# Nanobody variants against a Veillonella XdhC-CoxI domain protein

Target, an XdhC-CoxI domain-containing protein from Veillonella: MKREFVRYLQGHERDTLAIATILQTQGSTPRKAGTTMVVHPDGSIFGTIGGGRAENEIRLSALDALKHKEAHRRITVDLNDDVAVKEGMVCGGNLDVWIETQNV

Starting nanobody, numbered sequentially: QVQLVESGGGMVQPGGSLRLSCAASGFTDSESAMSWVRRAPGKGPEWVSDIFDNSGGTWYADSVKGRFTISRDNAKNTLYLQMNSLKPEDTALYYCARYTFGYYRPTYHWGQGTQVTVSS

The two are predicted to dock like this:
Amino acid sequence: MKREFVRYLQGHERDTLAIATILQTQGSTPRKAGTTMVVHPDGSIFGTIGGGRAENEIRLSALDALKHKEAHRRITVDLNDDVAVKEGMVCGGNLDVWIETQNV
Amino acid sequence: QVQLVESGGGMVQPGGSLRLSCAASGFTDSESAMSWVRRAPGKGPEWVSDIFDNSGGTWYADSVKGRFTISRDNAKNTLYLQMNSLKPEDTALYYCARYTFGYYRPTYHWGQGTQVTVSS
Repeated sequence: MKREFVRYLQGHERDTLAIATILQTQGSTPRKAGTTMVVHPDGSIFGTIGGGRAENEIRLSALDALKHKEAHRRITVDLNDDVAVKEGMVCGGNLDVWIETQNV
Repeated sequence: QVQLVESGGGMVQPGGSLRLSCAASGFTDSESAMSWVRRAPGKGPEWVSDIFDNSGGTWYADSVKGRFTISRDNAKNTLYLQMNSLKPEDTALYYCARYTFGYYRPTYHWGQGTQVTVSS
């Protein structure tokens, strides 16, 4: 994460983008605090939060923060609504996520 | 009274085309993102494409870029997915989703899905 992510941000320091970071998790989830991804205005990402509904929800929230020129936004993602959890494939839980924007 | 109703699914041969529709009703704001999400047999959900109103642009999963086109008719409150060059791996139940954003928790509404089957 760290070296590749830092180099990526250095190459984009003048770009408009959002950075999403997991602050904490509750319940049984494979996602870890400190996990980070970059979201570009075109909807593309660098890095991952672990895929699925949670990653897409965070990505769309980041795009919304960029659209409204918000410096930051904090959200909670409820993993209990994930299709995989509803089908009994994994345990549920939630994520507390910090979204910050750059050059908005 | 909020509803998302998908239609346009069916059976097609590989290489064929389908156009999915999602009629939205009961929503009072126009500022939202909408998505197409699919669930193939034995797999979890895959986000296929997104569209934002007026500023968000469009996004496509790598597996469908160049073949699928998302669009929205705001006057009709209808989301579309034009699917061309269909492959057997596109077989899935396709859901429409609408996202309403808030500071703490995004909320979204989910349709019941329309089945797309691509087979020879």

All structures and binding outcomes here are computed predictions, not measurements.

## Step 1

Q: What does Asn54→Asp do in the binder's CDR2 loop?

A: The variant is predicted to bind more weakly, so the starting design remains the reference, the best so far. Asn54 has no consistent target contact and the variant cannot be placed reliably, so contacts do not explain the result.

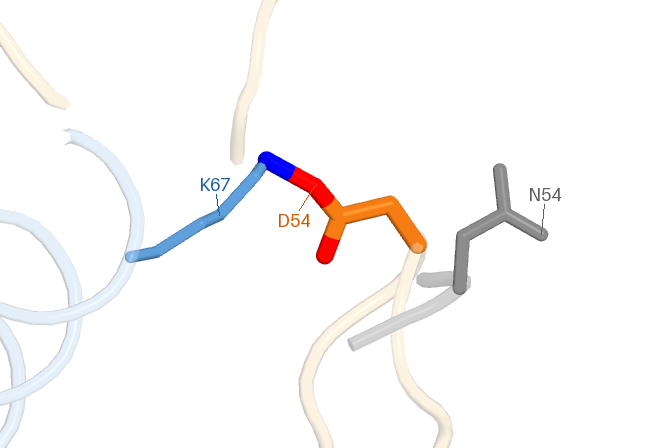
Asn54→Asp near target Lys67, with the old side chain gray, the new one orange and target residues blue. The close-ups each come from a single predicted structure, whose polar contacts are dashed; the text counts only contacts that most of the models share.

## Step 2

Q: How does Ala33→Ser fare in CDR1?

A: It is predicted to bind far more weakly, and the reference stands. Ala33 rests against target Leu60, while the serine variant has no dependable placement. A hydroxyl may suit that hydrophobic neighbour poorly.

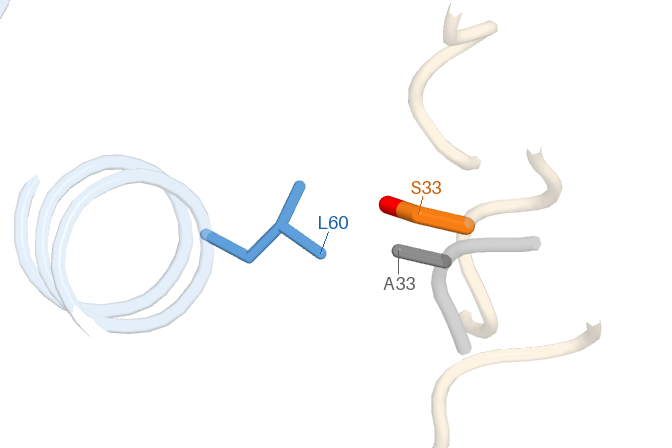
Ala33→Ser beside target Leu60.

## Step 3

Q: What about Phe52→Tyr in CDR2?

A: Much weaker binding is predicted, so phenylalanine stays. Its ring meets Leu63 on a target helix, but with tyrosine the binding arrangement is uncertain. The added hydroxyl may be hard to bury here.

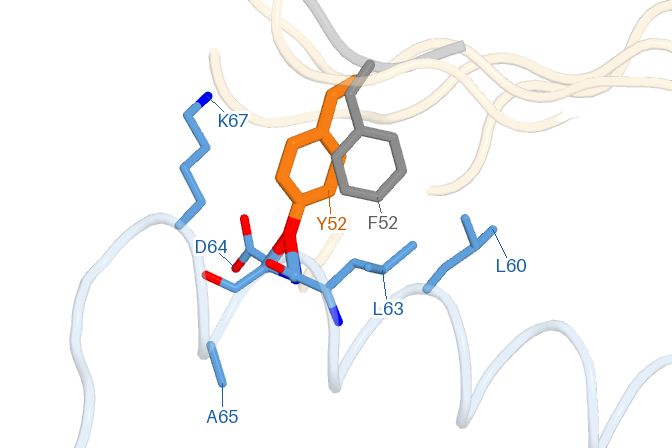
Phe52→Tyr with target Leu60, Leu63, Asp64 and Lys67.

## Step 4

Q: What happens when Asn54→Asp accompanies Pro106→Val in CDR3?

A: The pair is predicted to bind more tightly and becomes the reference. Asp54 forms a salt bridge with target Lys67, where asparagine had no steady partner. Val106 keeps proline's contact with target Glu57 but loses Ile75.

Binder Asp53 also pairs with that lysine, binder Phe52 reaches target Asp64, and binder Tyr103 hydrogen-bonds to target His72. Binder Glu31 leaves the like-charged target Asp64 and loses its hydrogen bond to target His68, while binder Ala33 leaves target Leu60. Since Asp54 alone fared worse, the gain presumably needs valine, alone or in combination.

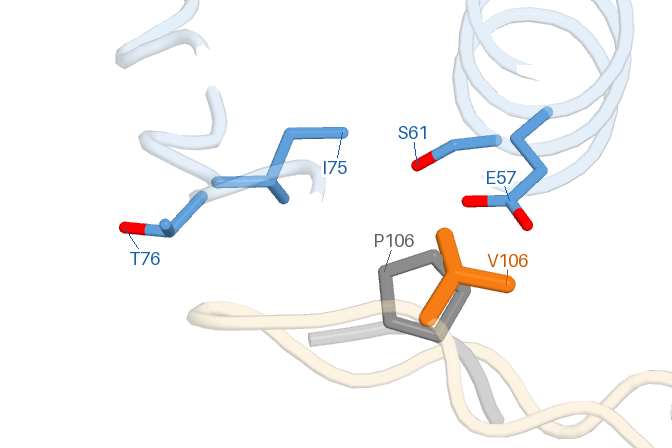
Pro106→Val with target Glu57, Ser61, Ile75 and Thr76.

## Step 5

Q: What follows from Phe101→Ser in CDR3?

A: This design is predicted to bind far more weakly and is set aside. Phe101 lies across target Leu60, Ser61 and Asp64, and with serine no reliable complex emerges. The small polar side chain probably cannot cover this helical surface.

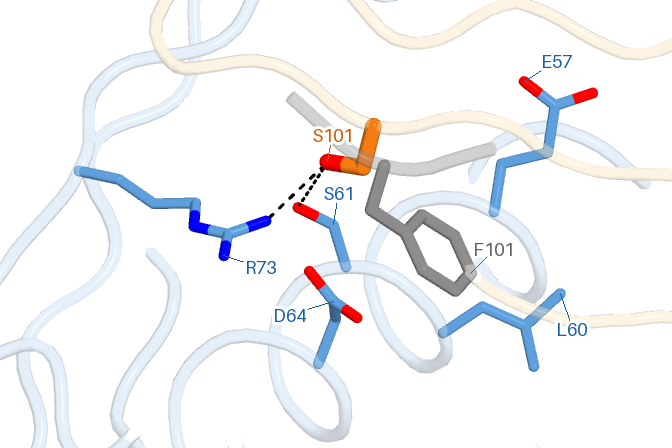
Phe101→Ser with target Leu60, Ser61 and Asp64.

## Step 6

Q: And Tyr108→Leu, late in CDR3?

A: Predicted to bind more tightly, it becomes the reference. Tyrosine touches target Arg53 and Glu57 and hydrogen-bonds to the arginine, whereas leucine only touches the arginine. These losses do not explain the gain, though a smaller side chain may fit more easily.

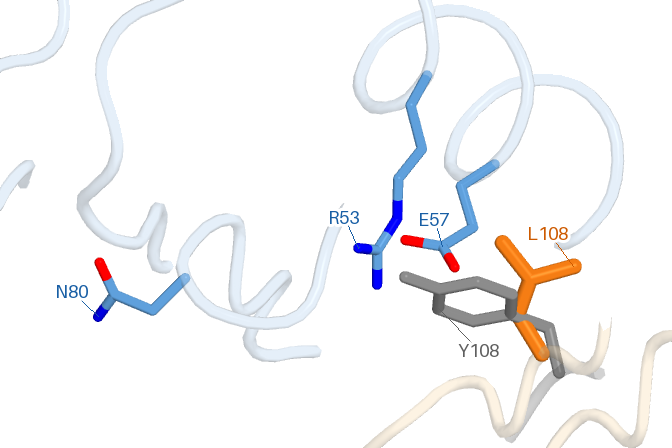
Tyr108→Leu with target Arg53, Glu57 and Asn80.

## Step 7

Q: How do Tyr99→Ile and Phe101→Leu behave together in CDR3?

A: The variant is predicted to bind far more weakly, and neither swap is kept. Both positions retain their target neighbours: Leu60 for the first, and Leu60, Ser61 and Asp64 for the second. However, binder Tyr103 loses target His72 and Arg73, and binder Glu31 approaches the like-charged target Asp64. Binder Val106 gains a backbone hydrogen bond to target Thr76. The loop may shift, but this step cannot separate the swaps.

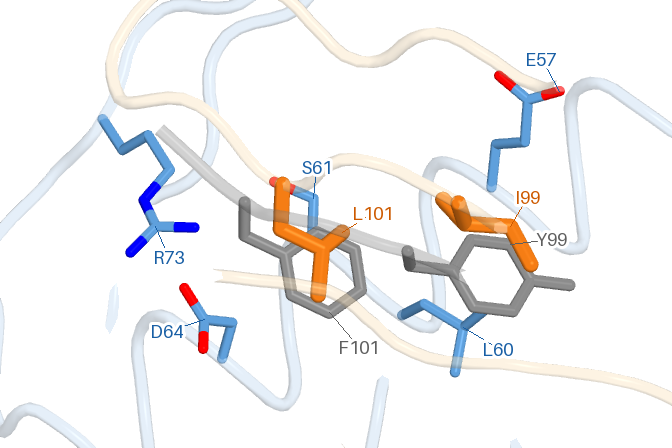
Tyr99→Ile and Phe101→Leu with target Glu57, Leu60, Ser61 and Asp64.

## Step 8

Q: What does Asp50→Tyr do in CDR2?

A: Predicted binding is much weaker, so aspartate stays. Tyrosine keeps contact with target Leu60 and adds Leu63, but gives up the salt bridge to target Arg59, plausibly a costly trade. Binder Arg39 also loses its salt bridge to target Glu87, and binder Tyr103 its backbone hydrogen bond to target Arg74.

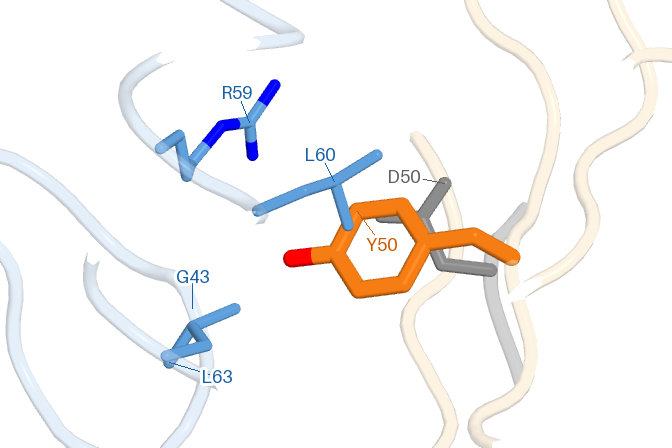
Asp50→Tyr with target Arg59, Leu60 and Leu63.

## Step 9

Q: Where does Tyr104→Gly in CDR3 lead?

A: The design is predicted to bind more weakly, and the reference holds. The backbone hydrogen bond to target Thr76 survives, but neighbouring binder Tyr103 loses target His72 and Arg73. Glycine may support the loop's shape less well than tyrosine.

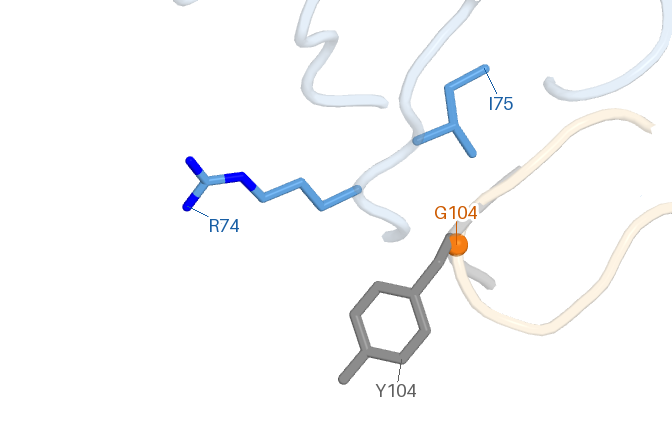
Tyr104→Gly with target Arg74 and Ile75.

## Step 10

Q: What comes of Leu108→Ser in CDR3?

A: The serine design is predicted to bind more tightly and is the new reference. Leucine simply leans on target Arg53, while serine hydrogen-bonds to both Arg53 and Glu57. A small polar group seems to suit this charged patch. In the binder's framework, Tyr95 gains contact with target Val83, while Arg39 loses target Glu87 and Trp47 loses target Gly52.

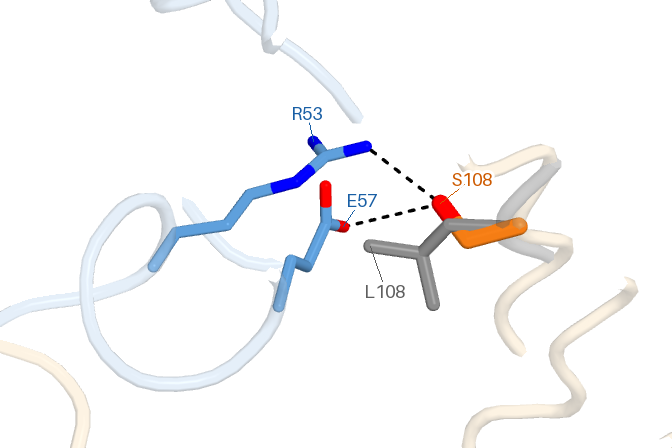
Leu108→Ser with target Arg53 and Glu57.

## Step 11

Q: How does Trp59→Gln in CDR2 compare?

A: It is predicted to bind far more weakly, so tryptophan remains. The ring lies against target Gly43 and Arg59, whereas glutamine touches target Asp42 and Gly43. Binder Trp47 trades target Arg53 and Asn56 for Gly43, binder Tyr95 loses target Val83, and binder Glu31 nears target Asp64 and His68. The broad ring probably helps seat the nanobody on the helix.

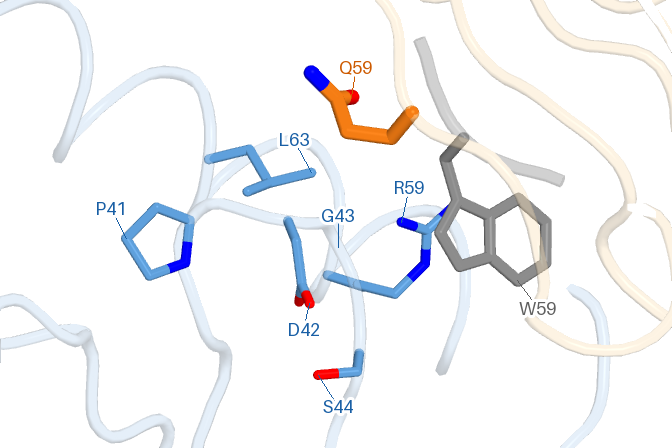
Trp59→Gln with target Asp42, Gly43 and Arg59.

## Step 12

Q: What if Thr58→His in CDR2 joins Phe101→Tyr in CDR3?

A: Far weaker binding is predicted, and both swaps are dropped. Thr58 has no regular target partner, while Phe101 covers target Leu60, Ser61 and Asp64. The variant's placement is too uncertain to interpret, and neither swap can be singled out.

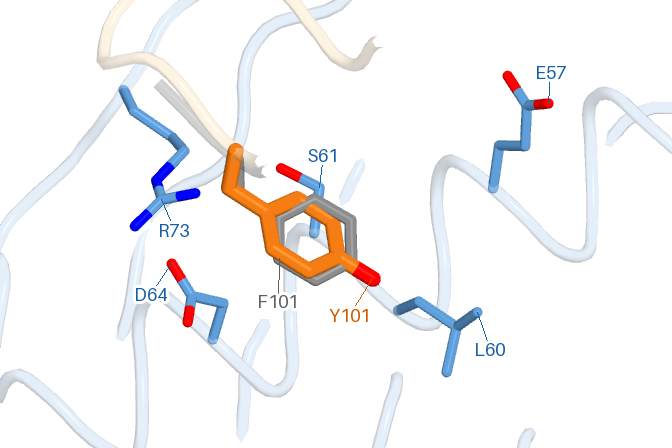
Phe101→Tyr with target Leu60, Ser61 and Asp64.

## Step 13

Q: What about Phe101→Trp alone?

A: This variant is predicted to bind much more weakly, leaving the reference unchanged. No trustworthy arrangement replaces phenylalanine's contacts with the target helix. Since serine also fares badly, the site seems to need a particular size and shape.

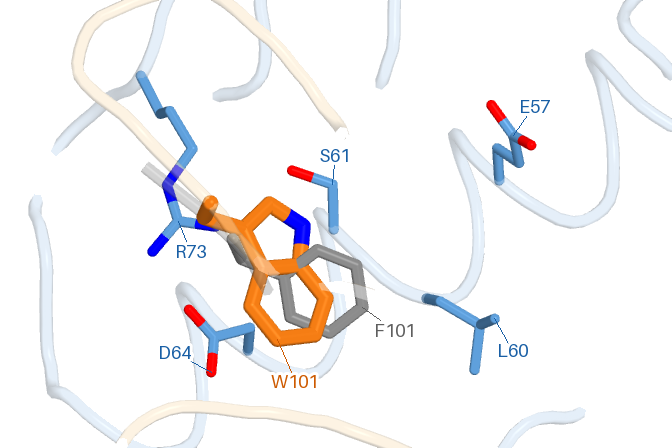
Phe101→Trp with target Leu60, Ser61 and Asp64.

## Step 14

Q: How does CDR3 respond to Tyr104→Ile?

A: The design is predicted to bind far more weakly, so tyrosine stays. The backbone bond to target Thr76 persists, yet binder Tyr103 loses its packing against target His72 and its backbone bond to target Arg74. Binder Tyr95 loses target Val83, though binder Arg39 regains target Glu87. As with glycine, the cost may lie in unsettling the neighbouring residue.

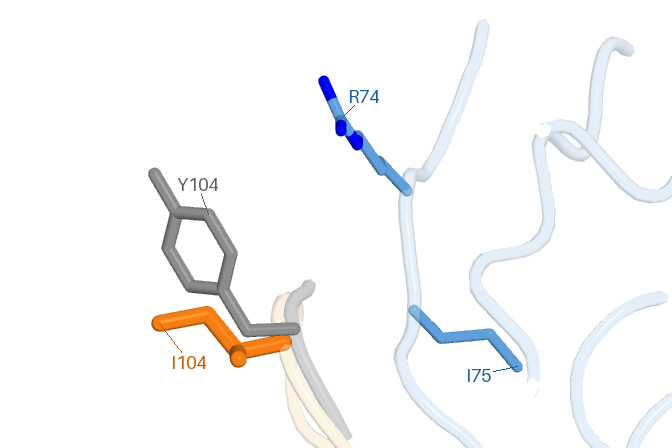
Tyr104→Ile with target Arg74 and Ile75.

## Step 15

Q: What do Tyr99→Ile and Arg105→Lys do together in CDR3?

A: The pair is predicted to bind more weakly and is not carried forward. Ile99 still touches target Leu60, and Lys105 preserves the salt bridge to target Asp78. Binder Val106 gains target Ile75 and Thr76, but binder Tyr103 loses target His72 and Arg73, and binder Glu31 nears target Asp64. These indirect changes may account for the decline.

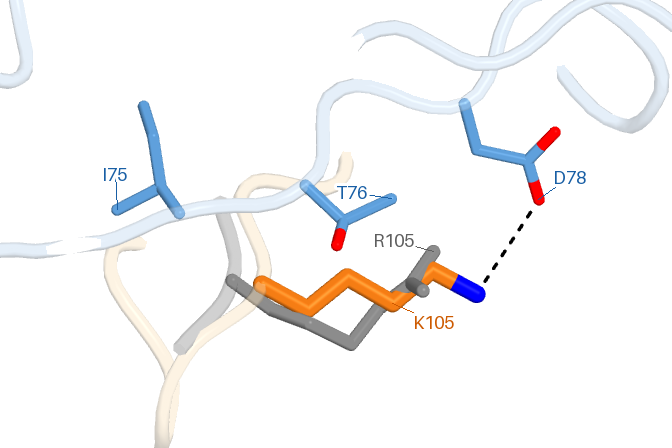
Arg105→Lys with target Ile75, Thr76 and Asp78.

## Step 16

Q: And Tyr99→Ile by itself?

A: It too is predicted to bind more weakly, and the reference stands. Contact with target Leu60 remains, while binder Glu31, Tyr103 and Val106 change just as in step 15. Isoleucine alone thus produces those shifts, suggesting that Tyr99 helps hold CDR3 in position.

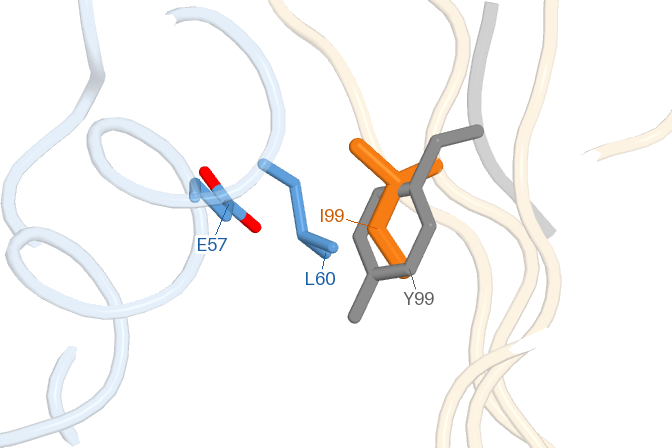
Tyr99→Ile with target Glu57 and Leu60.

## What this target wants from a binder

The best design carries Asn54→Asp, Pro106→Val and Tyr108→Ser. It is predicted to bind far more tightly than the start, with moderate confidence in the modelled interface.

Its sequence: QVQLVESGGGMVQPGGSLRLSCAASGFTDSESAMSWVRRAPGKGPEWVSDIFDDSGGTWYADSVKGRFTISRDNAKNTLYLQMNSLKPEDTALYYCARYTFGYYRVTSHWGQGTQVTVSS

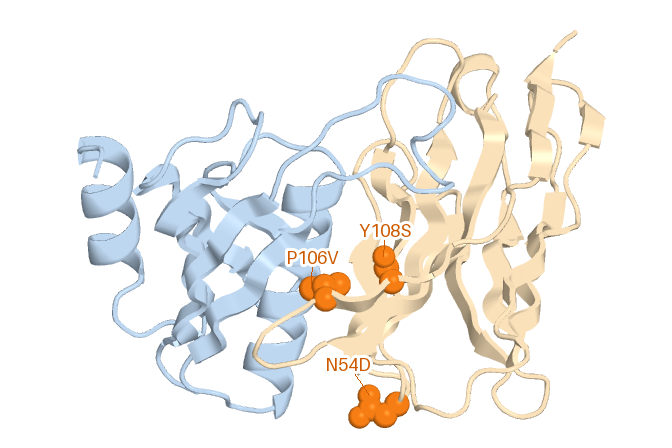
The final complex, with the target pale blue, the binder pale orange and side chains that differ from the start as orange spheres.

Along the target helix spanning Arg53 to Lys67, the predictions favor binder aromatics: Trp47, Phe52, Trp59, Tyr99 and Phe101. They also favor complementary charges, with binder Asp50, Asp54 and Arg105 facing target Arg59, Lys67 and Asp78 respectively, although Asp54 is supported only alongside Val106. Binder position 108 does best with small, polar serine beside target Arg53 and Glu57.

On the target strand from His72 to Thr76, the favored design keeps binder Tyr103 and Tyr104 engaged through backbone hydrogen bonds. Framework Tyr95 and Trp110 cover target Val83.

In the binder, the predictions argue against adding hydroxyls at 33 or 52, trading Asp50 for tyrosine, resizing Phe101, or removing the rings at 59, 99 and 104. They favor side chains that preserve their neighbours' contacts as well as their own.